The target is the Ferredoxin V protein from Pseudomonadota.

Target sequence: MPNITFSSPKMKKDLTVYAAAGDRKTILGVAQDHQVAIDCECQKGECGSCTVEVIHIGNKPPMGVHVTEKEKLTLLTSGKLKLKDFEELELLDLAPRYRLACQYMLLDEDIVVKF

Starting minibinder: SERARRLRERYARVFLERLVERGMSPEEMERTLLENEFFQELLRELGGPETVTLRFRDKDGRERRLIARRKEENGEVRWDVTIQN

Computed backbone of the complex, before any changes:
């Protein structure tokens, strides 16, 4: 079951919701639908205000193919992704731990979103 | 390595083109890049002892050249940039 669990010090308790790739929503979109307050200024992947940590529940590592060059640049310039770590992730075709909630299109996977 | 260098050059180009998309003039870019720590780090990782040349597309879609020259003053390394035709 593709579930998203939202967890934050700002929340009284974690919230788990069903969210499938077929919904064609972002993590931010799902958060908004469920009144989870993730910061968001631009919604275009350029400001970095919606940065969240994504933890994958499962055996497969997250693939880097779903992260655009635009998102990677924003993470690099905001300091959430260091240049040497980025180079290692690119070599291994892996996604970074921190992602932009407004740019993360849902997959059929179980994740924890921490913010 | 050669792959890491190509990756850094690619992201330097993407960064420059983002500044162009924001409407920066070449003169504004030269000033901004001198003070931008991310871009300075990229140049330190790309650069040899002297210069780095980068290519990017301007607002008209034409290829432009950025020449970065290494300067060392009081033990601190910065890269001065000049954008050409």

All structures and effects on binding described here are computed predictions, not measurements.

## Positions 8 and 11

For the mutant with R to Y at binder position 8 and Y to L at position 11, predicted binding strength grows greatly. In helix 1, Y8 trades a salt bridge to target E87 for a hydrogen bond and rests against target L83. L11 keeps target L73 and F86 but exchanges E69 and K72 for L76. Both substitutions enter the working design, their separate effects unresolved.

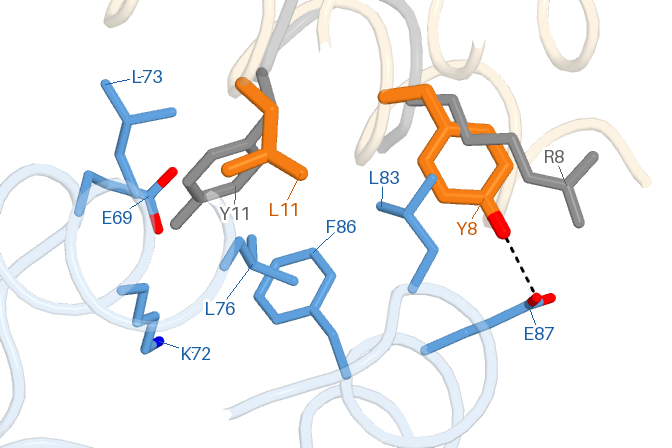
R to Y at position 8 and Y to L at position 11 near target L73, L83 and E87, with old side chains gray, new ones orange and target residues blue. Only one of the repeated predictions is pictured each time, with dashes for its possible hydrogen bonds; a bond that most other predictions lack is treated as absent in the text.

## Positions 8 and 18

Following Y to G at position 8 and R to V at position 18, the binder is predicted to bind far more weakly. Glycine only grazes target L83. Valine loses everything R18 supplies from helix 1: packing against target E46 and L73, and hydrogen bonds to T74 and the K70 backbone. Either loss could be responsible.

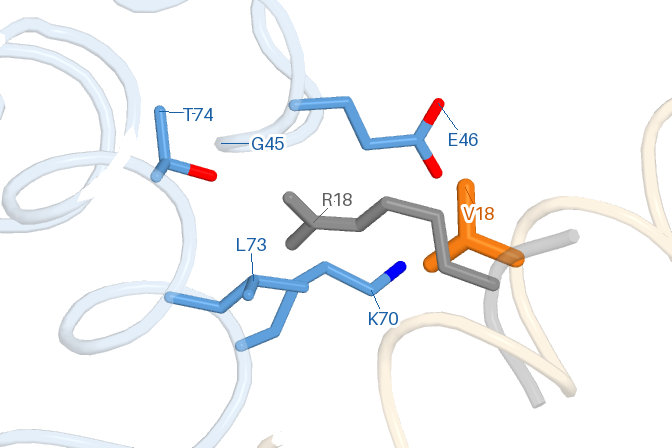
R to V at position 18 near target E46, K70 and T74.

## Position 11

Here is what L to Y at position 11 does: it lowers predicted affinity. Tyrosine regains target E69 and K72 but gives up L76, while binder V14 loses target E69 and K70. With these neighbours leucine seems the better fit, and it stays.

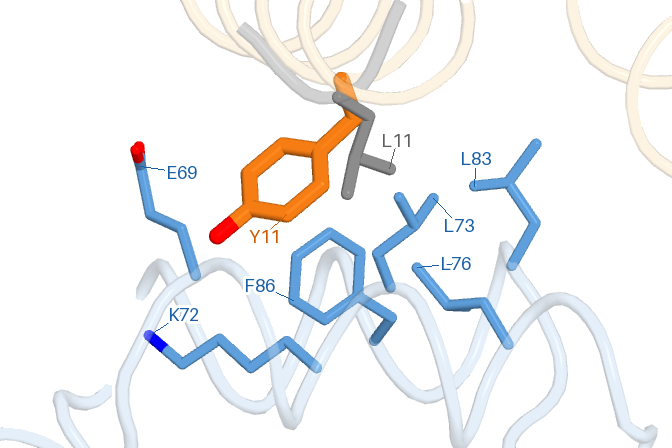
L to Y at position 11 near target E69, K72 and L76.

## Positions 22 and 41

With R to P at position 22 and E to D at position 41, modelled binding strength shrinks sharply. Proline removes a salt bridge to target E46 and may distort helix 1. In helix 3, the shorter aspartate scarcely reaches target L83. The two costs cannot be separated.

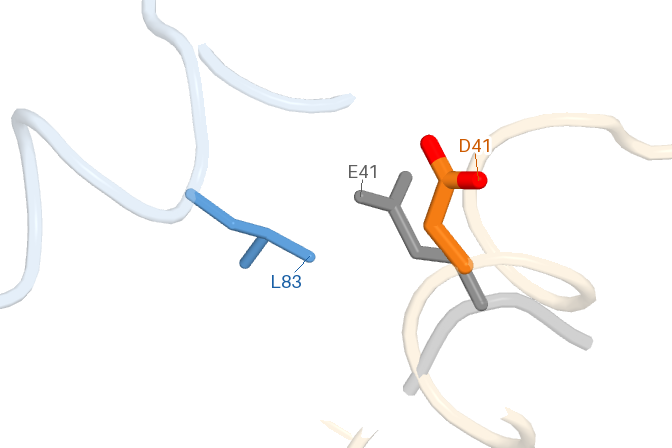
E to D at position 41 near target L83.

## Positions 10 and 14

Following R to H at position 10 and V to L at position 14, the binder is expected to bind more strongly. Histidine replaces salt bridges to target E69 and E90 with packing and a hydrogen bond at E69. One helical turn along, L14 retains target E69 but loses K70 and L73. These contacts do not readily explain the gain. Both substitutions join the working design.

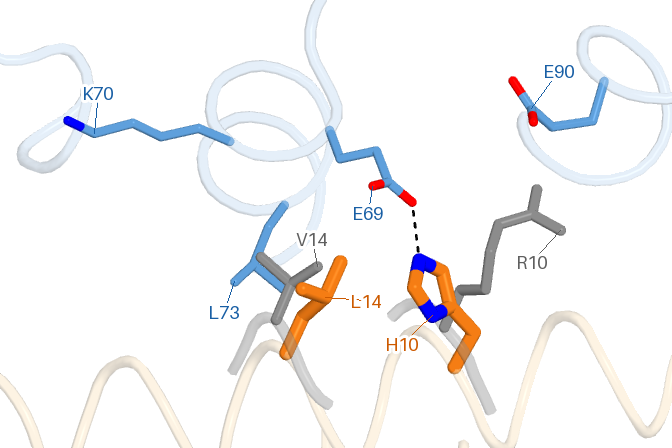
R to H at position 10 and V to L at position 14 near target E69, K70 and E90.

## Positions 18 and 38

Changing R to L at position 18 and F to Y at position 38 greatly lowers predicted affinity. In helix 3, Y38 covers target L73, L76 and T77 just as phenylalanine does. L18 keeps only target L73, so its lost hydrogen bonds are a likely cause, although burying the tyrosine hydroxyl could also be costly.

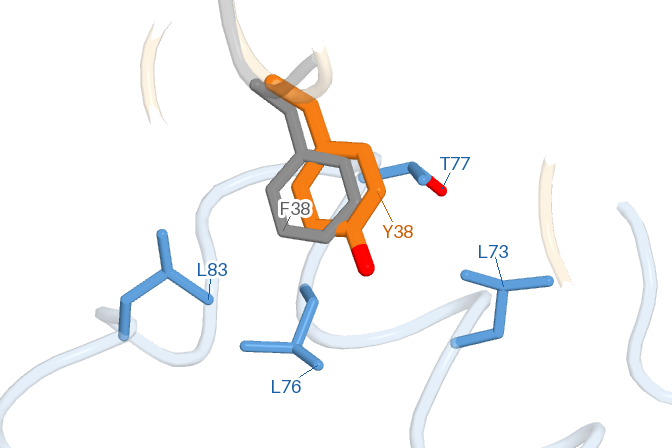
F to Y at position 38 near target L73, L76 and T77.

## Positions 4 and 18

For the mutant with A to Y at position 4 and R to M at position 18, computed binding strength shrinks. Y4, early in helix 1, adds packing against target E87. Methionine is long and flexible but lacks arginine's hydrogen bond donors and holds only target L73, a loss that probably outweighs any gain.

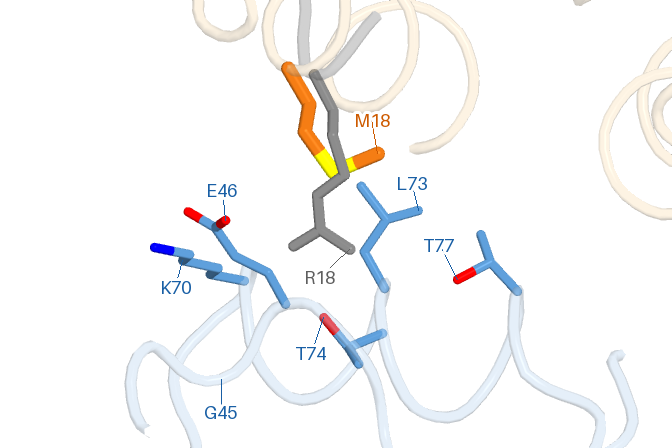
R to M at position 18 near target K70, L73 and T74.

## Positions 11 and 18

Following L to D at position 11 and R to Y at position 18, predicted binding is far weaker. The mutant cannot be placed reliably on the target, so its contacts are unknown. Plausibly, a carboxylate is ill suited to target L76 and F86, and tyrosine cannot reproduce the hydrogen bonds of R18.

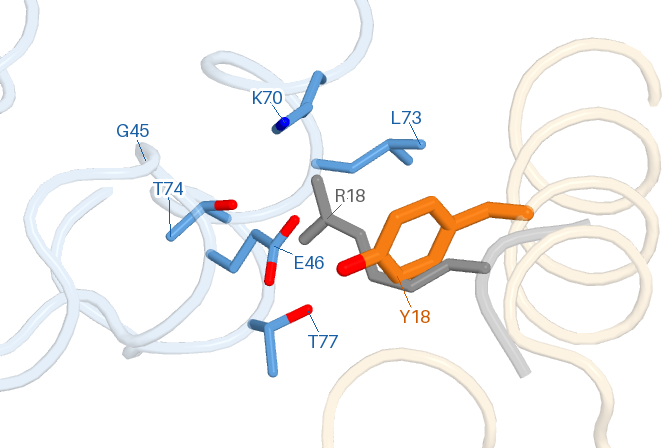
R to Y at position 18 near target E46, K70 and T74.

## Position 3

Here is what R to G at position 3 does: it leaves predicted affinity about the same. Arginine only brushes target E90 and L91, and glycine makes no lasting contact, so there seems little to lose. The working design keeps R3.

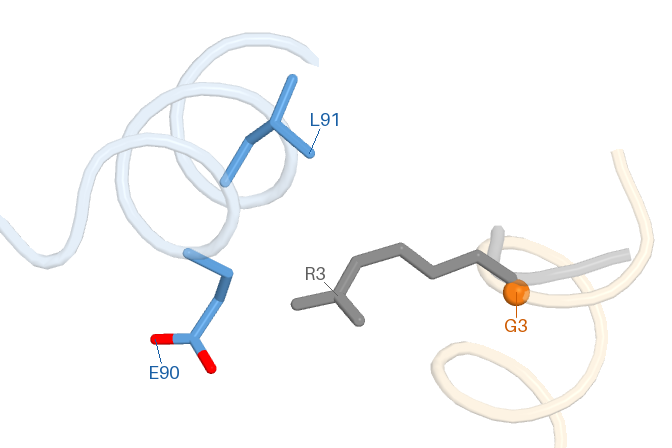
R to G at position 3 near target E90 and L91.

## Position 18

With R to W at position 18, modelled binding strength shrinks. Tryptophan lies against target L73 but loses E46 and the hydrogen bonds to K70 and T74. This lone substitution isolates the value of R18 and suggests that bulk cannot replace its charged, hydrogen-bonding tip.

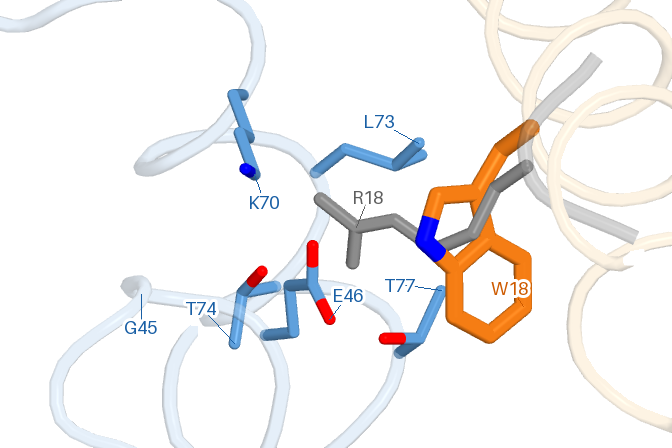
R to W at position 18 near target E46, K70, L73 and T74.

## Positions 4 and 15

Following A to H at position 4 and F to V at position 15, the binder is predicted to bind more weakly. Histidine, like alanine, merely skims target E87. F15, in helix 1, spans target L73 and T77, whereas valine hardly reaches L73. Binder L14 picks up that leucine as F38 loses it. Reduced hydrophobic cover is the likelier cause.

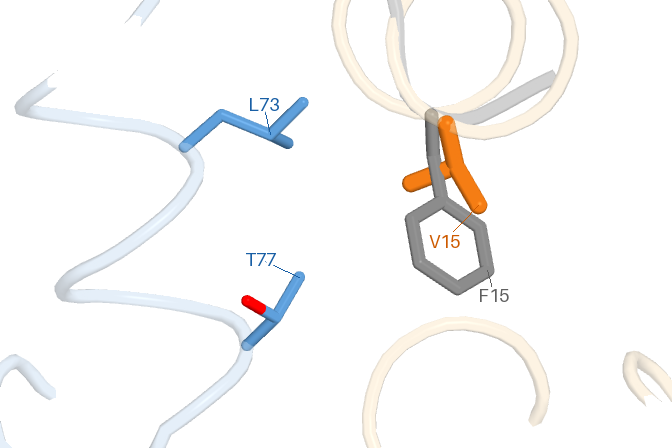
F to V at position 15 near target L73 and T77.

## Position 8

Changing Y to K at position 8 keeps computed affinity roughly level. Lysine's aliphatic stem lies against target L83, and its amine forms a salt bridge with E87 in place of tyrosine's hydrogen bond. Both side chains apparently serve this mixed surface, and Y8 stays.

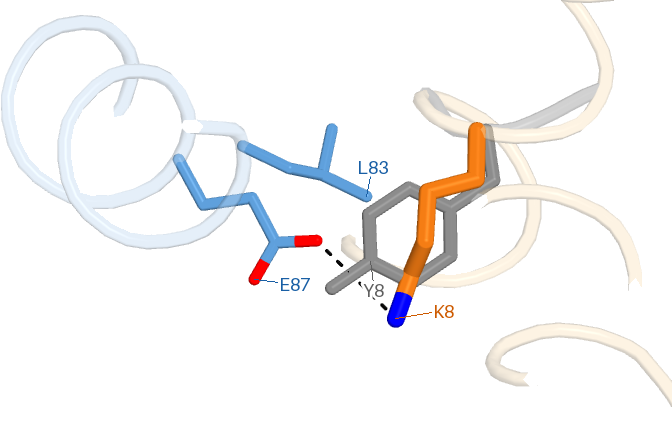
Y to K at position 8 near target L83 and E87.

## Position 11 beside H10 and L14

For the mutant with L to Y at position 11, predicted binding strength now grows. Tyrosine keeps leucine's contacts with target L76 and F86 and adds E69, K72 and L73. Beside binder R10 and V14, the same substitution sacrifices target L76, so the new neighbours appear to accommodate the ring better. Y11 enters the working design.

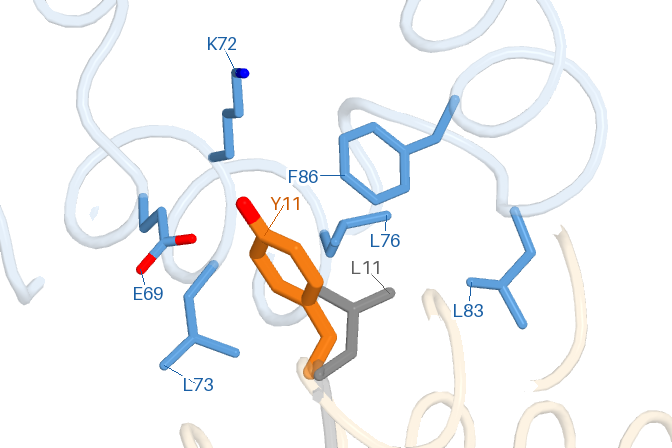
L to Y at position 11 near target E69, K72, L73, L76 and F86.

## Position 8 beside Y11

Following Y to K at position 8, this binder is expected to bind about as strongly as before. Lysine again meets target L83 and pairs with E87. Elsewhere, binder E45 approaches the like charge of target E87 and binder F38 loses target L73, with no evident net cost. Y8 is retained.

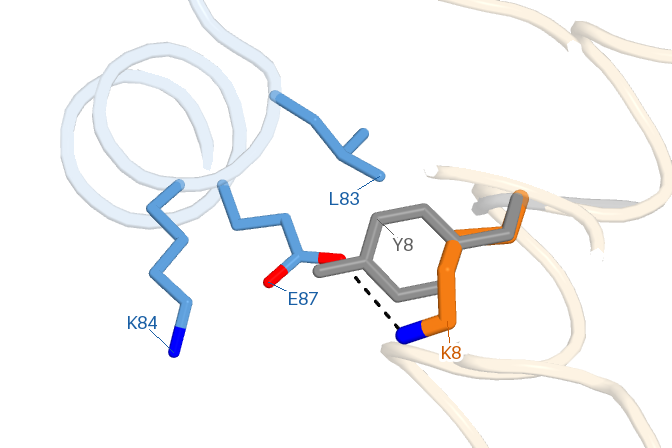
Y to K at position 8 near target L83, K84 and E87.

## Position 10

Here is what H to R at position 10 does: it leaves predicted affinity essentially unchanged. A salt bridge to target E69 replaces histidine's hydrogen bond and packing. This hints that L14 matters more in the earlier paired gain, though position 11 now differs. H10 stays.

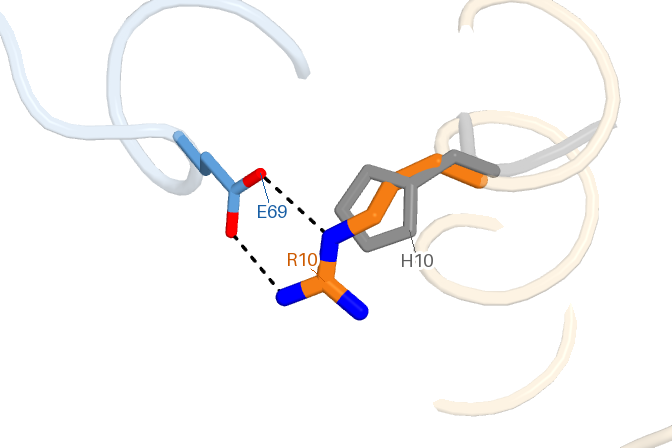
H to R at position 10 near target E69.

## Positions 1 and 18

With S to Y at position 1 and R to F at position 18, computed binding strength falls steeply. At the binder's N-terminus, a glancing contact with target E87 disappears. F18 preserves packing against target E46 and L73 but cannot hydrogen bond to K70 or T74, and binder R22 loses its bond to the target E46 backbone. The polar losses probably dominate.

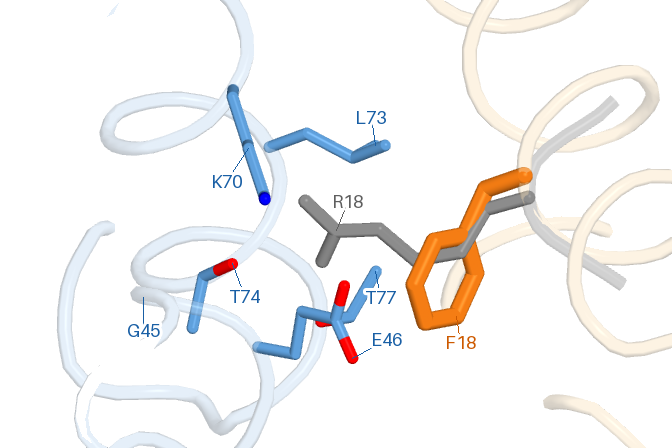
R to F at position 18 near target E46, K70, L73 and T74.

## Ring size at position 11

Following Y to W at position 11, the binder is predicted to bind far more weakly. The larger ring keeps target L76 and F86 but leaves E69, K72 and L73 for L83. Binder L7, H10 and L14 all lose packing too, suggesting that the indole disturbs the seating of helix 1.

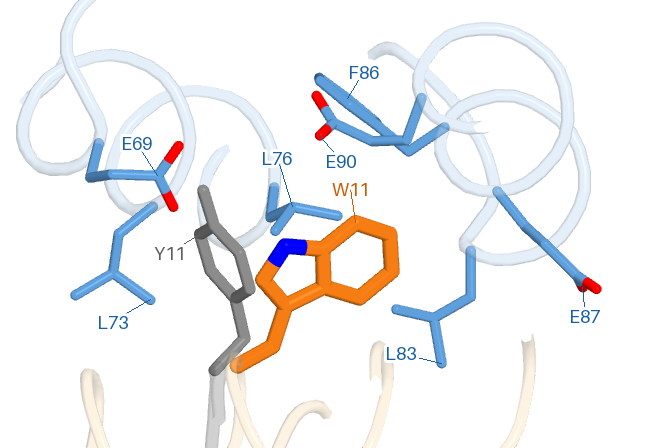
Y to W at position 11 near target L73, L76, L83 and F86.

## Positions 15 and 18

Changing F to N at position 15 and R to Y at position 18 greatly lowers predicted affinity. No dependable binding geometry emerges, so the explanation is tentative: small, polar asparagine is a poor cover for target L73 and T77, and the hydrogen-bonding tip of R18 is removed as well.

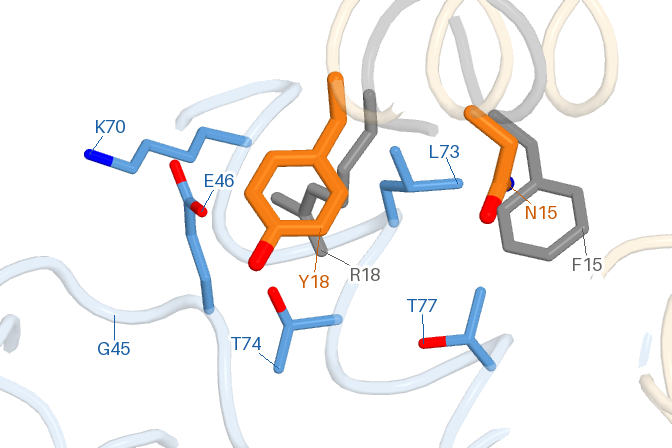
F to N at position 15 and R to Y at position 18, laid onto the working design's pose near target K70, L73, T74 and T77.

## What the target favors

The best design overall carries R to Y at position 8, R to H at position 10 and V to L at position 14, with the original Y11 restored. It is predicted to bind far more strongly than the starting binder, through a confidently modelled interface.

Final sequence: SERARRLYEHYARLFLERLVERGMSPEEMERTLLENEFFQELLRELGGPETVTLRFRDKDGRERRLIARRKEENGEVRWDVTIQN

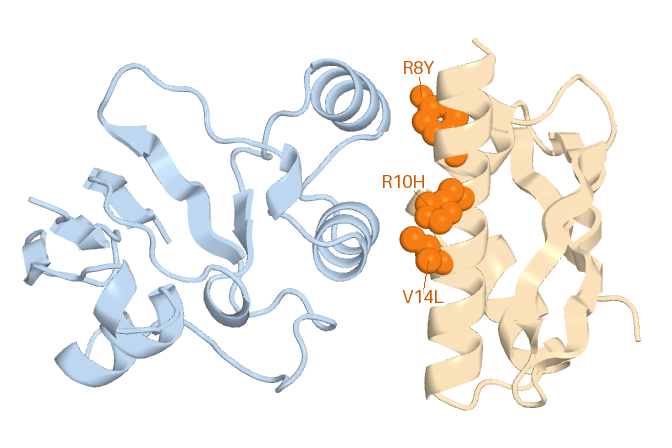
The final complex, with the target pale blue, the binder pale orange and side chains that differ from the start as orange spheres.

The predictions favor a binder whose helices 1 and 3 cover target L73, L76, T77, L83 and F86 with nonpolar surface, supplied here by L7, Y8, Y11, F15, F38 and L42. Beside this patch they favor arginine at position 18, hydrogen bonded to target T74 and the K70 backbone. Every mutant lacking it fares worse.

Position 11 prefers tyrosine alongside H10 and L14, but leucine alongside R10 and V14. Position 8 accepts tyrosine or lysine, each offering a nonpolar body to target L83 and a polar tip to E87. Position 10 accepts histidine or arginine facing target E69, and position 3 can do without its side chain.

The predictions argue against tryptophan at position 11 and against aliphatic or aromatic replacements for R18. Less firmly, since the evidence comes from paired substitutions, they also discourage glycine at 8, aspartate at 11 or 41, small side chains at 15 and proline at 22.